# Designing a minibinder for endoribonuclease YbeY

The target is endoribonuclease YbeY from a Gammaproteobacteria bacterium.

Target sequence: MIQVAIQDASDLVPEAELSGAGIRELVRSSLTRFTREGAVTVRLVEEAESRELNRRWRGVDRPTNVLAFPSDRELGEIGDIVICMPLVRSESGGRGSTPAAHLAHLVVHGSLHLAGLDHHDPKQARAMESLESELLTQAGWPDPWAEERE

Starting binder: MRRRRLSPAELAYVERIIEVLERIVRELRRKREREGLTPEEARQYALFRRWWFRMLVAWFDGQSQ

Modelled complex:
Amino acid sequence: MIQVAIQDASDLVPEAELSGAGIRELVRSSLTRFTREGAVTVRLVEEAESRELNRRWRGVDRPTNVLAFPSDRELGEIGDIVICMPLVRSESGGRGSTPAAHLAHLVVHGSLHLAGLDHHDPKQARAMESLESELLTQAGWPDPWAEERE
Amino acid sequence: MRRRRLSPAELAYVERIIEVLERIVRELRRKREREGLTPEEARQYALFRRWWFRMLVAWFDGQSQ
Repeated sequence: MIQVAIQDASDLVPEAELSGAGIRELVRSSLTRFTREGAVTVRLVEEAESRELNRRWRGVDRPTNVLAFPSDRELGEIGDIVICMPLVRSESGGRGSTPAAHLAHLVVHGSLHLAGLDHHDPKQARAMESLESELLTQAGWPDPWAEERE
Repeated sequence: MRRRRLSPAELAYVERIIEVLERIVRELRRKREREGLTPEEARQYALFRRWWFRMLVAWFDGQSQ
């Protein structure tokens, strides 16, 4: 069984359309084809924390919308996902989506990174995007890649 | 979610732990790239990286903001 803990370290009001239970279900559905059990933390943060984590982990001194910190599945740990809530809000406005839909996408995206998926080259990117589309639409969210699949 | 404050001494202590963990993780990452890790070293890398993340979260949660 995949255990999901949510840590809300943001001063922003949580998204009403995507509950904690919804976040947990998105994490579980994203990971269940890769592992049966393990622990995941989803941490919602402000820009300052995102910036410092991004600087220390990736060497980039700016906030980023999502970071994934994989663990060793042999130790019963899957990893941690950190989402910058101010960026969720600002980026969703620019794309014409809702903050909840964007948050849902980032939760799935981060979960797939914990599973070992990546998008370093076009083939990997297409495989990851296809799985994101499947997972999100099955959960009742818009397909984030509909425009790009022509 | 409630944040627990840390004293300046406690924050400094946590910062020292973070610095040590980052050094260890960086060294294991370099070895992994150069020659790979033994199974024990891979386990140590995963544990130290997890503790690094947890200590950073404690540091953030312990600050007065």

None of these binders has been made or tested; all structures and outcomes are computed predictions.

## Step 1

In the starting binder, our template, Phe53 rests on target Phe69, Asp80 and Val82, and Phe60 on target Glu49 and Glu52. Is tyrosine in place of Phe53, with leucine in place of Phe60, enhancing, neutral or detrimental for predicted affinity?

Prediction: Strongly detrimental. Both keep their partners and add target Leu53, so contacts alone don't explain it. Burying tyrosine's hydroxyl may be costly.

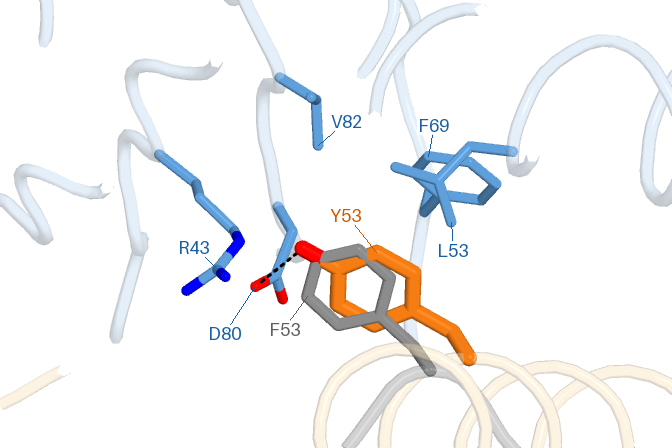
Tyrosine (orange) in place of Phe53 (gray), with target Leu53, Phe69, Asp80 and Val82 (blue). These views use one predicted model apiece and draw its polar contacts as dashes; a bond that most other predictions lack is treated as absent in the text.

## Step 2

Binder Arg29 and Trp52 both touch target Trp57, and Trp52 also meets target Arg56 and Phe69. With glutamate in place of Arg29 and leucine in place of Trp52, is modelled binding worse than the template's?

Prediction: Yes, far worse. No reliable binding arrangement emerges. Both shorter side chains probably cover the target's aromatic rings poorly.

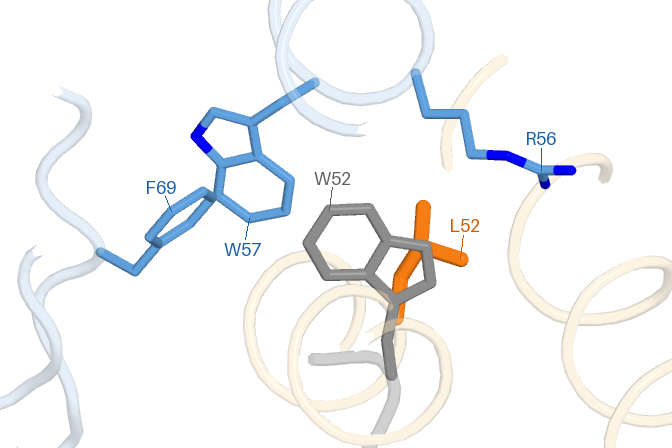
Leucine in place of Trp52, with target Arg56, Trp57 and Phe69.

## Step 3

Would you expect leucine in place of Arg29 and methionine in place of Phe53, at target Trp57 and the Phe69 patch respectively, to loosen the binder's hold?

Prediction: Yes, greatly. Leucine still meets Trp57, but methionine keeps only Phe69, losing target Asp80 and Val82. A flat ring may fill this patch better.

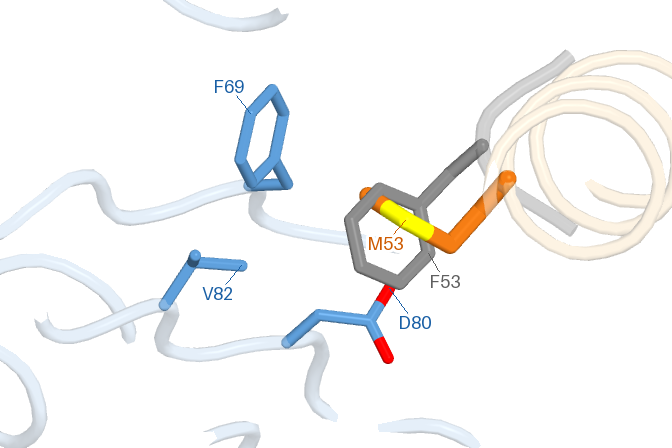
Methionine in place of Phe53, with target Phe69, Asp80 and Val82.

## Step 4

Binder Arg43 grazes target Asp72 and Leu75, while binder Ala46 sits against Asp72. How would you classify glutamate in place of Arg43 with arginine in place of Ala46?

Prediction: Strongly detrimental. Glutamate finds no lasting partner, and arginine still meets Asp72. Added acid near an acidic loop, or crowding by arginine, could be responsible.

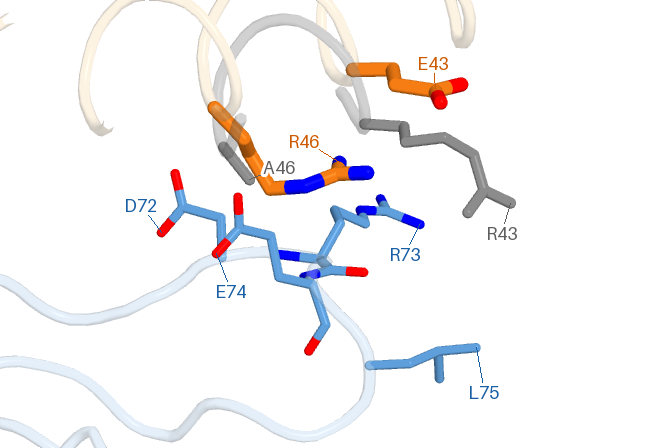
Arginine in place of Ala46 and glutamate in place of binder Arg43, with target Asp72 through Leu75.

## Step 5

Binder Arg16 and Gln63 make no consistent contact with the target. Is a variant with leucine in place of Arg16 and arginine in place of Gln63 predicted to bind worse?

Prediction: No, they're comparable, and the template stays. Binder Phe60 gains target Leu53, but neither new residue engages the target, which probably explains the tolerance.

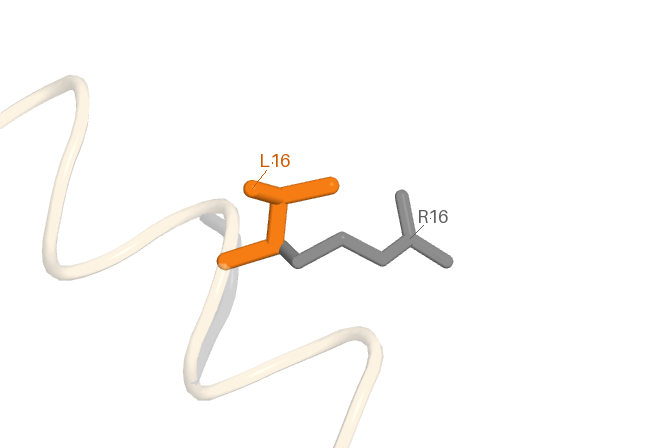
Leucine in place of Arg16, with no target residue close enough to draw.

## Step 6

Binder Arg29 leans on target Trp57, and Phe60 on target Glu49 and Glu52. Would you expect glutamate in place of Arg29, with tyrosine in place of Phe60, to loosen the hold?

Prediction: Yes, sharply. The binder's placement becomes uncertain. Reversed charge or the added hydroxyl might be responsible; we cannot separate them.

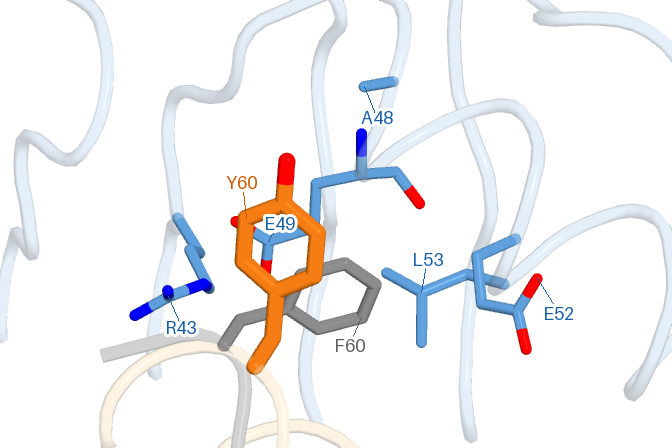
Tyrosine in place of Phe60, with target Glu49, Glu52 and Leu53.

## Step 7

At those same contacts, take glycine in place of Arg29 and histidine in place of Phe60. Enhancing, neutral or detrimental?

Prediction: Strongly detrimental, with no dependable complex. Glycine removes the side chain and may destabilize the helix, while histidine offers a smaller, more polar ring.

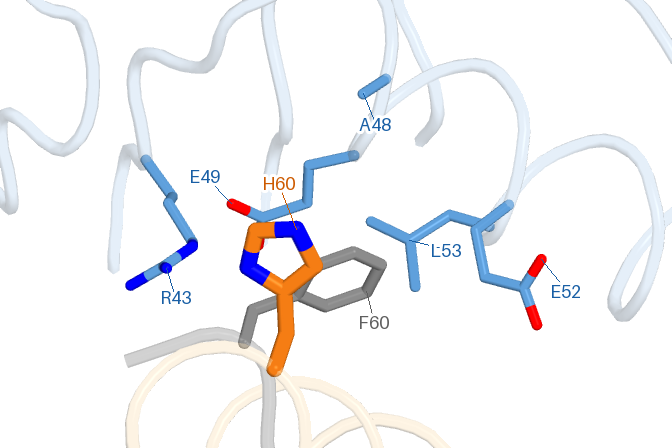
Histidine in place of Phe60, with target Glu49, Glu52 and Leu53.

## Step 8

Binder Glu22 forms a salt bridge with target Arg56; Trp52 and Phe53 share target Phe69. Is modelled binding worse with arginine in place of both Glu22 and Phe53, plus leucine in place of Trp52?

Prediction: Yes, much worse. No clear docking remains. Plausibly, attraction to Arg56 turns into repulsion just as aromatic packing is lost.

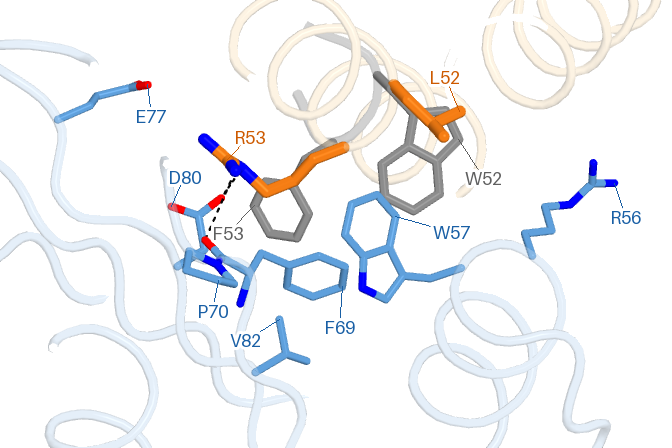
Arginine in place of Phe53 and leucine in place of Trp52, with target Trp57, Phe69 and Asp80.

## Step 9

Binder Arg50 pairs with target Glu77, and Trp52 lies against target Arg56, Trp57 and Phe69. Would you expect histidine in place of Arg50, with phenylalanine in place of Trp52, to weaken the grip?

Prediction: Yes, severely. The fit is unresolved. Either substitution could be responsible, though phenylalanine may be too small to span tryptophan's partners.

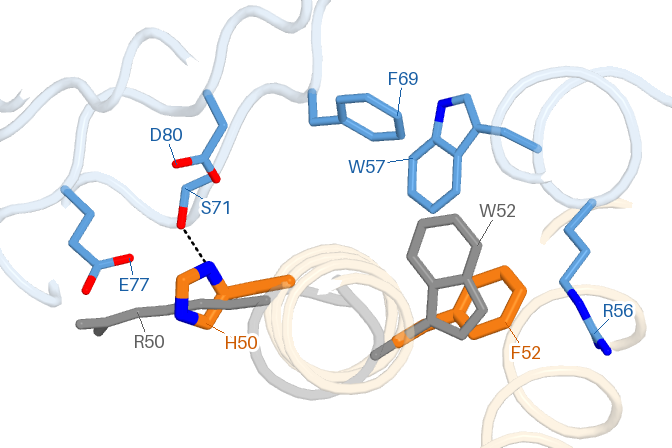
Phenylalanine in place of Trp52 and histidine in place of Arg50, with target Trp57, Phe69 and Glu77.

## Step 10

Binder Arg49 touches target Trp57 and hydrogen-bonds to target Pro70's backbone; binder Leu56 meets target Leu53 and Arg56. How would you classify tryptophan in place of Arg49 with glutamine in place of Leu56?

Prediction: Strongly detrimental, leaving no trustworthy placement. Tryptophan probably cannot reproduce arginine's hydrogen bonding, and glutamine makes a greasy contact polar.

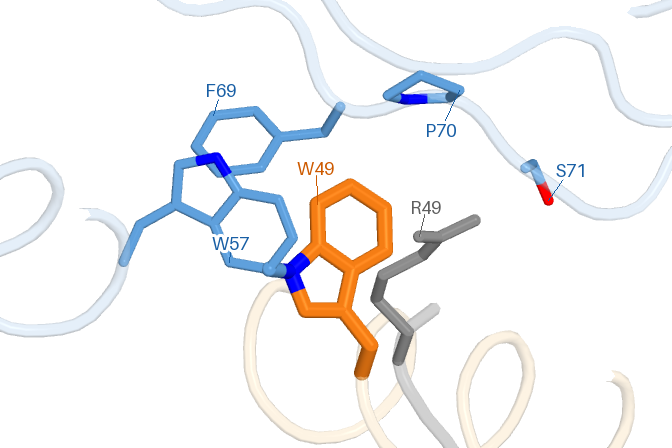
Tryptophan in place of Arg49, with target Trp57, Phe69, Pro70 and Ser71.

## Step 11

Binder Arg43 and Ala46 face target Asp72, and Phe53 covers the target's Phe69 patch. Is modelled binding worse with glutamine in place of Arg43, serine in place of Ala46 and valine in place of Phe53?

Prediction: Yes, far worse. The complex is poorly defined. Valine, short and ill suited to helices, is one plausible cause.

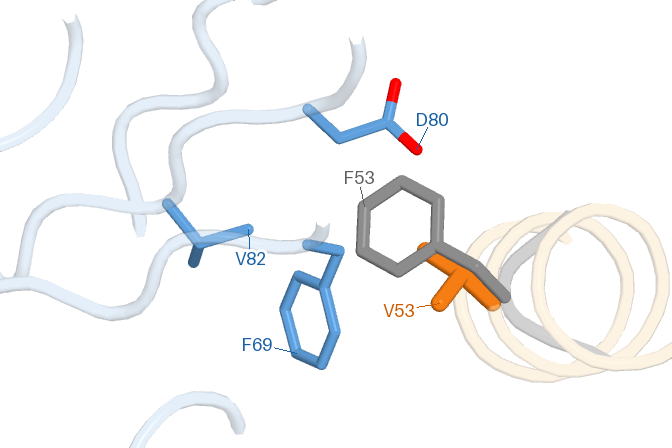
Valine in place of Phe53, with target Phe69, Asp80 and Val82.

## Step 12

Binder Leu56 and Phe60 line the target helix bearing Glu49, Glu52 and Leu53. Would you expect glutamate in place of both to loosen the hold?

Prediction: Yes, drastically. No convincing arrangement appears, likely because the new acids sacrifice hydrophobic packing and repel the target's glutamates.

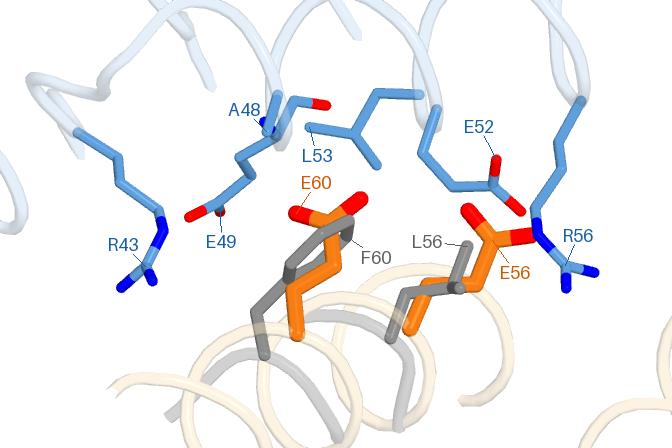
Glutamate in place of Leu56 and Phe60, overlaid on the template's pose, with target Glu49, Glu52, Leu53 and Arg56.

## Step 13

Binder Arg3 brushes target Ala9, Ala46 meets target Asp72, and Val57 meets target Arg43. Take lysine in place of Arg3, arginine in place of Ala46 and methionine in place of Val57: enhancing, neutral or detrimental?

Prediction: Strongly detrimental. The binder cannot be placed reliably. Longer side chains at 46 and 57 may crowd the interface.

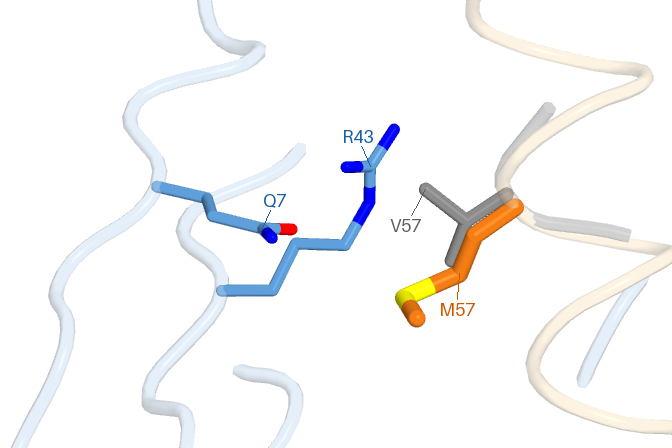
Methionine in place of Val57, with target Gln7 and Arg43.

## Step 14

Binder Arg43 skims target Asp72 and Leu75, while Phe60 covers target Glu49 and Glu52. Is predicted binding worse with isoleucine in place of Arg43 and asparagine in place of Phe60?

Prediction: Yes, much worse, with no settled geometry. Small, polar asparagine may fail to cover the glutamates' carbon stems.

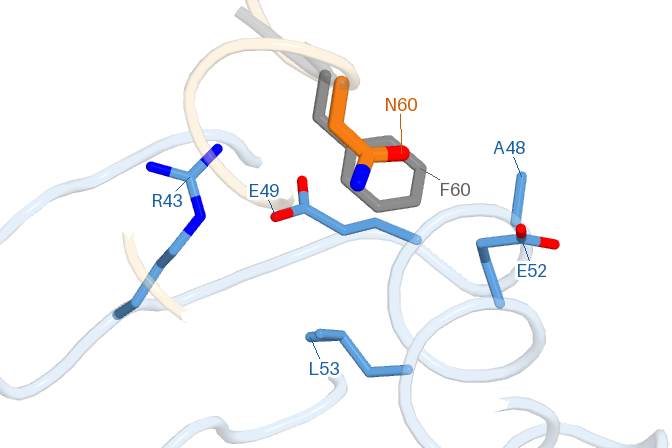
Asparagine in place of Phe60, with target Glu49, Glu52 and Leu53.

## Step 15

Consider those positions again, along with Phe53 on target Phe69. Would you expect alanine in place of binder Arg43, tyrosine in place of Phe53 and glutamate in place of Phe60 to loosen the hold?

Prediction: Yes, greatly. The docking is uncertain. Repulsion from target Glu49 and Glu52 is plausible, and tyrosine may contribute.

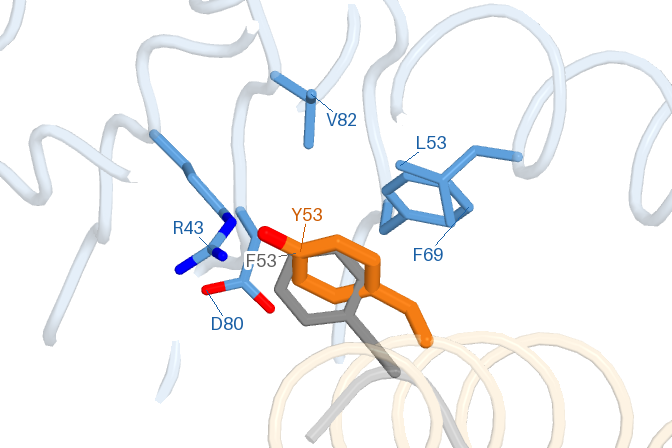
Tyrosine in place of Phe53, with target Phe69, Asp80 and Val82.

## Step 16

Binder Arg29, Phe53 and Leu56 meet target Trp57, the Phe69 patch and Leu53 respectively. How would you classify lysine in place of Arg29, leucine in place of Phe53 and valine in place of Leu56?

Prediction: Detrimental, though less severely than earlier losses. Lysine only grazes Trp57, leucine trades target Val82 for target Leu53, and valine keeps the old partners. Conserving chemical character probably softens the damage.

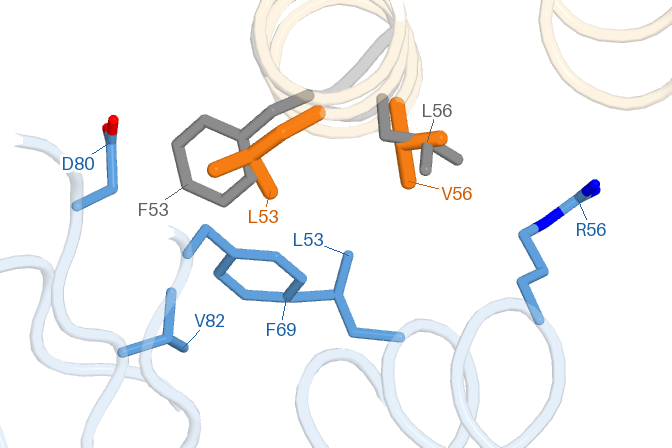
Leucine in place of Phe53 and valine in place of Leu56, with target Leu53, Arg56, Phe69 and Val82.

## Step 17

Binder Arg43 lightly touches target Asp72 and Leu75, and Arg50 makes a salt bridge to target Glu77. Is modelled binding worse with serine in place of Arg43 and asparagine in place of Arg50?

Prediction: No, it's better, and both substitutions enter the template. Serine remains peripheral, while asparagine hydrogen-bonds to target Ser71 and Glu77. Binder Phe60 gains target Leu53 as Leu56 loses it; binder Arg49 loses its bond to target Pro70, and Trp52 leaves target Arg56. Short polar side chains may suit this loop, though neither is tested alone.

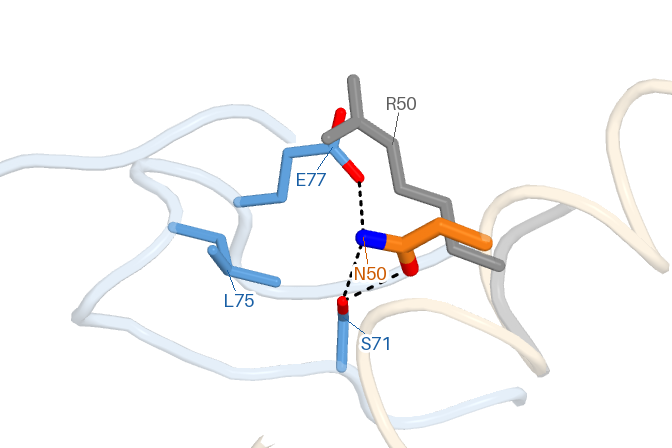
Asparagine in place of Arg50, with target Ser71, Leu75 and Glu77.

## Step 18

Binder Arg29 now both touches target Trp57 and hydrogen-bonds to its backbone; Ala46 still meets target Asp72. Would you expect glutamate in place of Arg29, with arginine in place of Ala46, to loosen the hold?

Prediction: Yes, severely, so the template stays. No credible complex forms. Glutamate's side chain cannot donate that hydrogen bond, and arginine may crowd the loop.

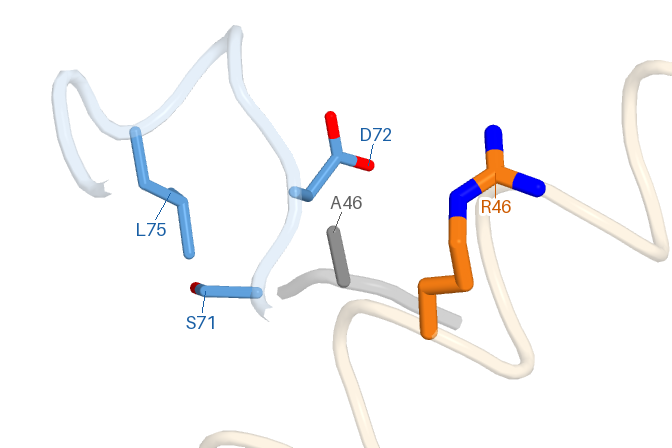
Arginine in place of Ala46, with target Ser71, Asp72 and Leu75.

## Step 19

Binder Arg3 lies near the similarly charged target Arg43, Glu22 touches and pairs with target Arg56, and Ala42 grazes target Asp72. How would you classify tyrosine in place of Arg3, aspartate in place of Glu22 and lysine in place of Ala42?

Prediction: Enhancing, and all three are kept. Tyrosine has no lasting contact, aspartate retains the salt bridge, lysine brushes Asp72, and binder Leu56 regains target Leu53. Less repulsion and added positive charge near the acidic loop may both help.

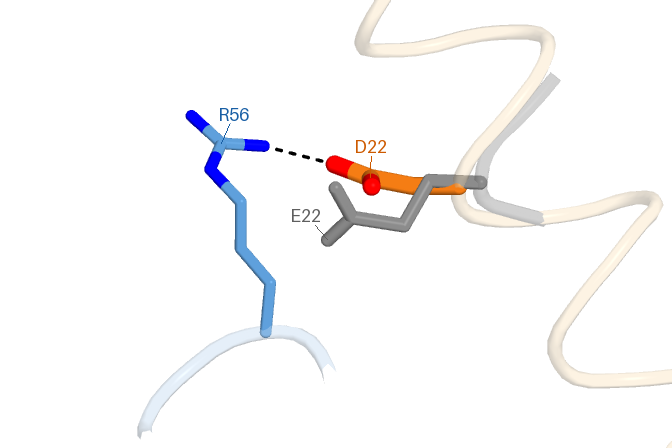
Aspartate in place of Glu22, with target Arg56.

## What the predictions favor

The best design combines steps 17 and 19 and is predicted to bind far better than the start, with a confidently modelled interface.

Final binder: MRYRRLSPAELAYVERIIEVLDRIVRELRRKREREGLTPEEKSQYALFRNWWFRMLVAWFDGQSQ

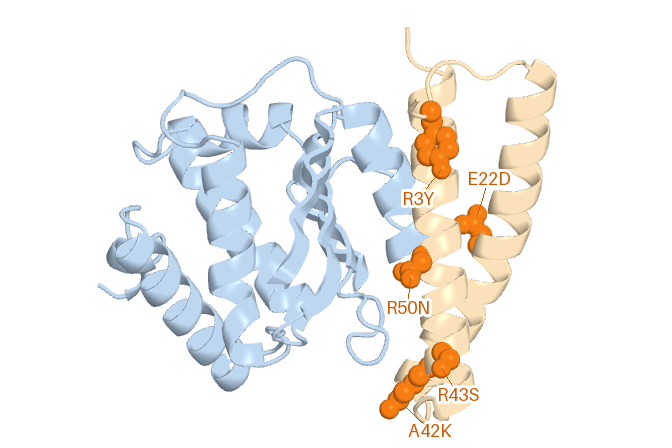
The final complex, with the target pale blue, the binder pale orange and side chains changed from the start as orange spheres.

The predictions favor a hydrophobic face on the binder's second helix: Trp52 against target Trp57 and Phe69; Phe53 against target Phe69, Asp80 and Val82; Val57 against target Arg43; and Leu56 and Phe60 along the target helix around Leu53.

Around that face, they favor matched polar groups. Binder Asp22 and Asp61 pair with target Arg56 and Arg43 respectively. Binder Arg29 engages target Trp57, while Arg49 bonds to target Asp80 and the Phe69 backbone. At the target's Pro70–Glu77 stretch, binder Tyr45 and Asn50 supply hydrogen bonds, beside small Ser43 and Ala46.

Because substitutions always come in groups, individual preferences remain inferences. Still, the predictions argue against replacing the binder's Arg29 or its aromatics at 52, 53 and 60, adding bulk at 46, making 56 polar, or setting like charges face to face.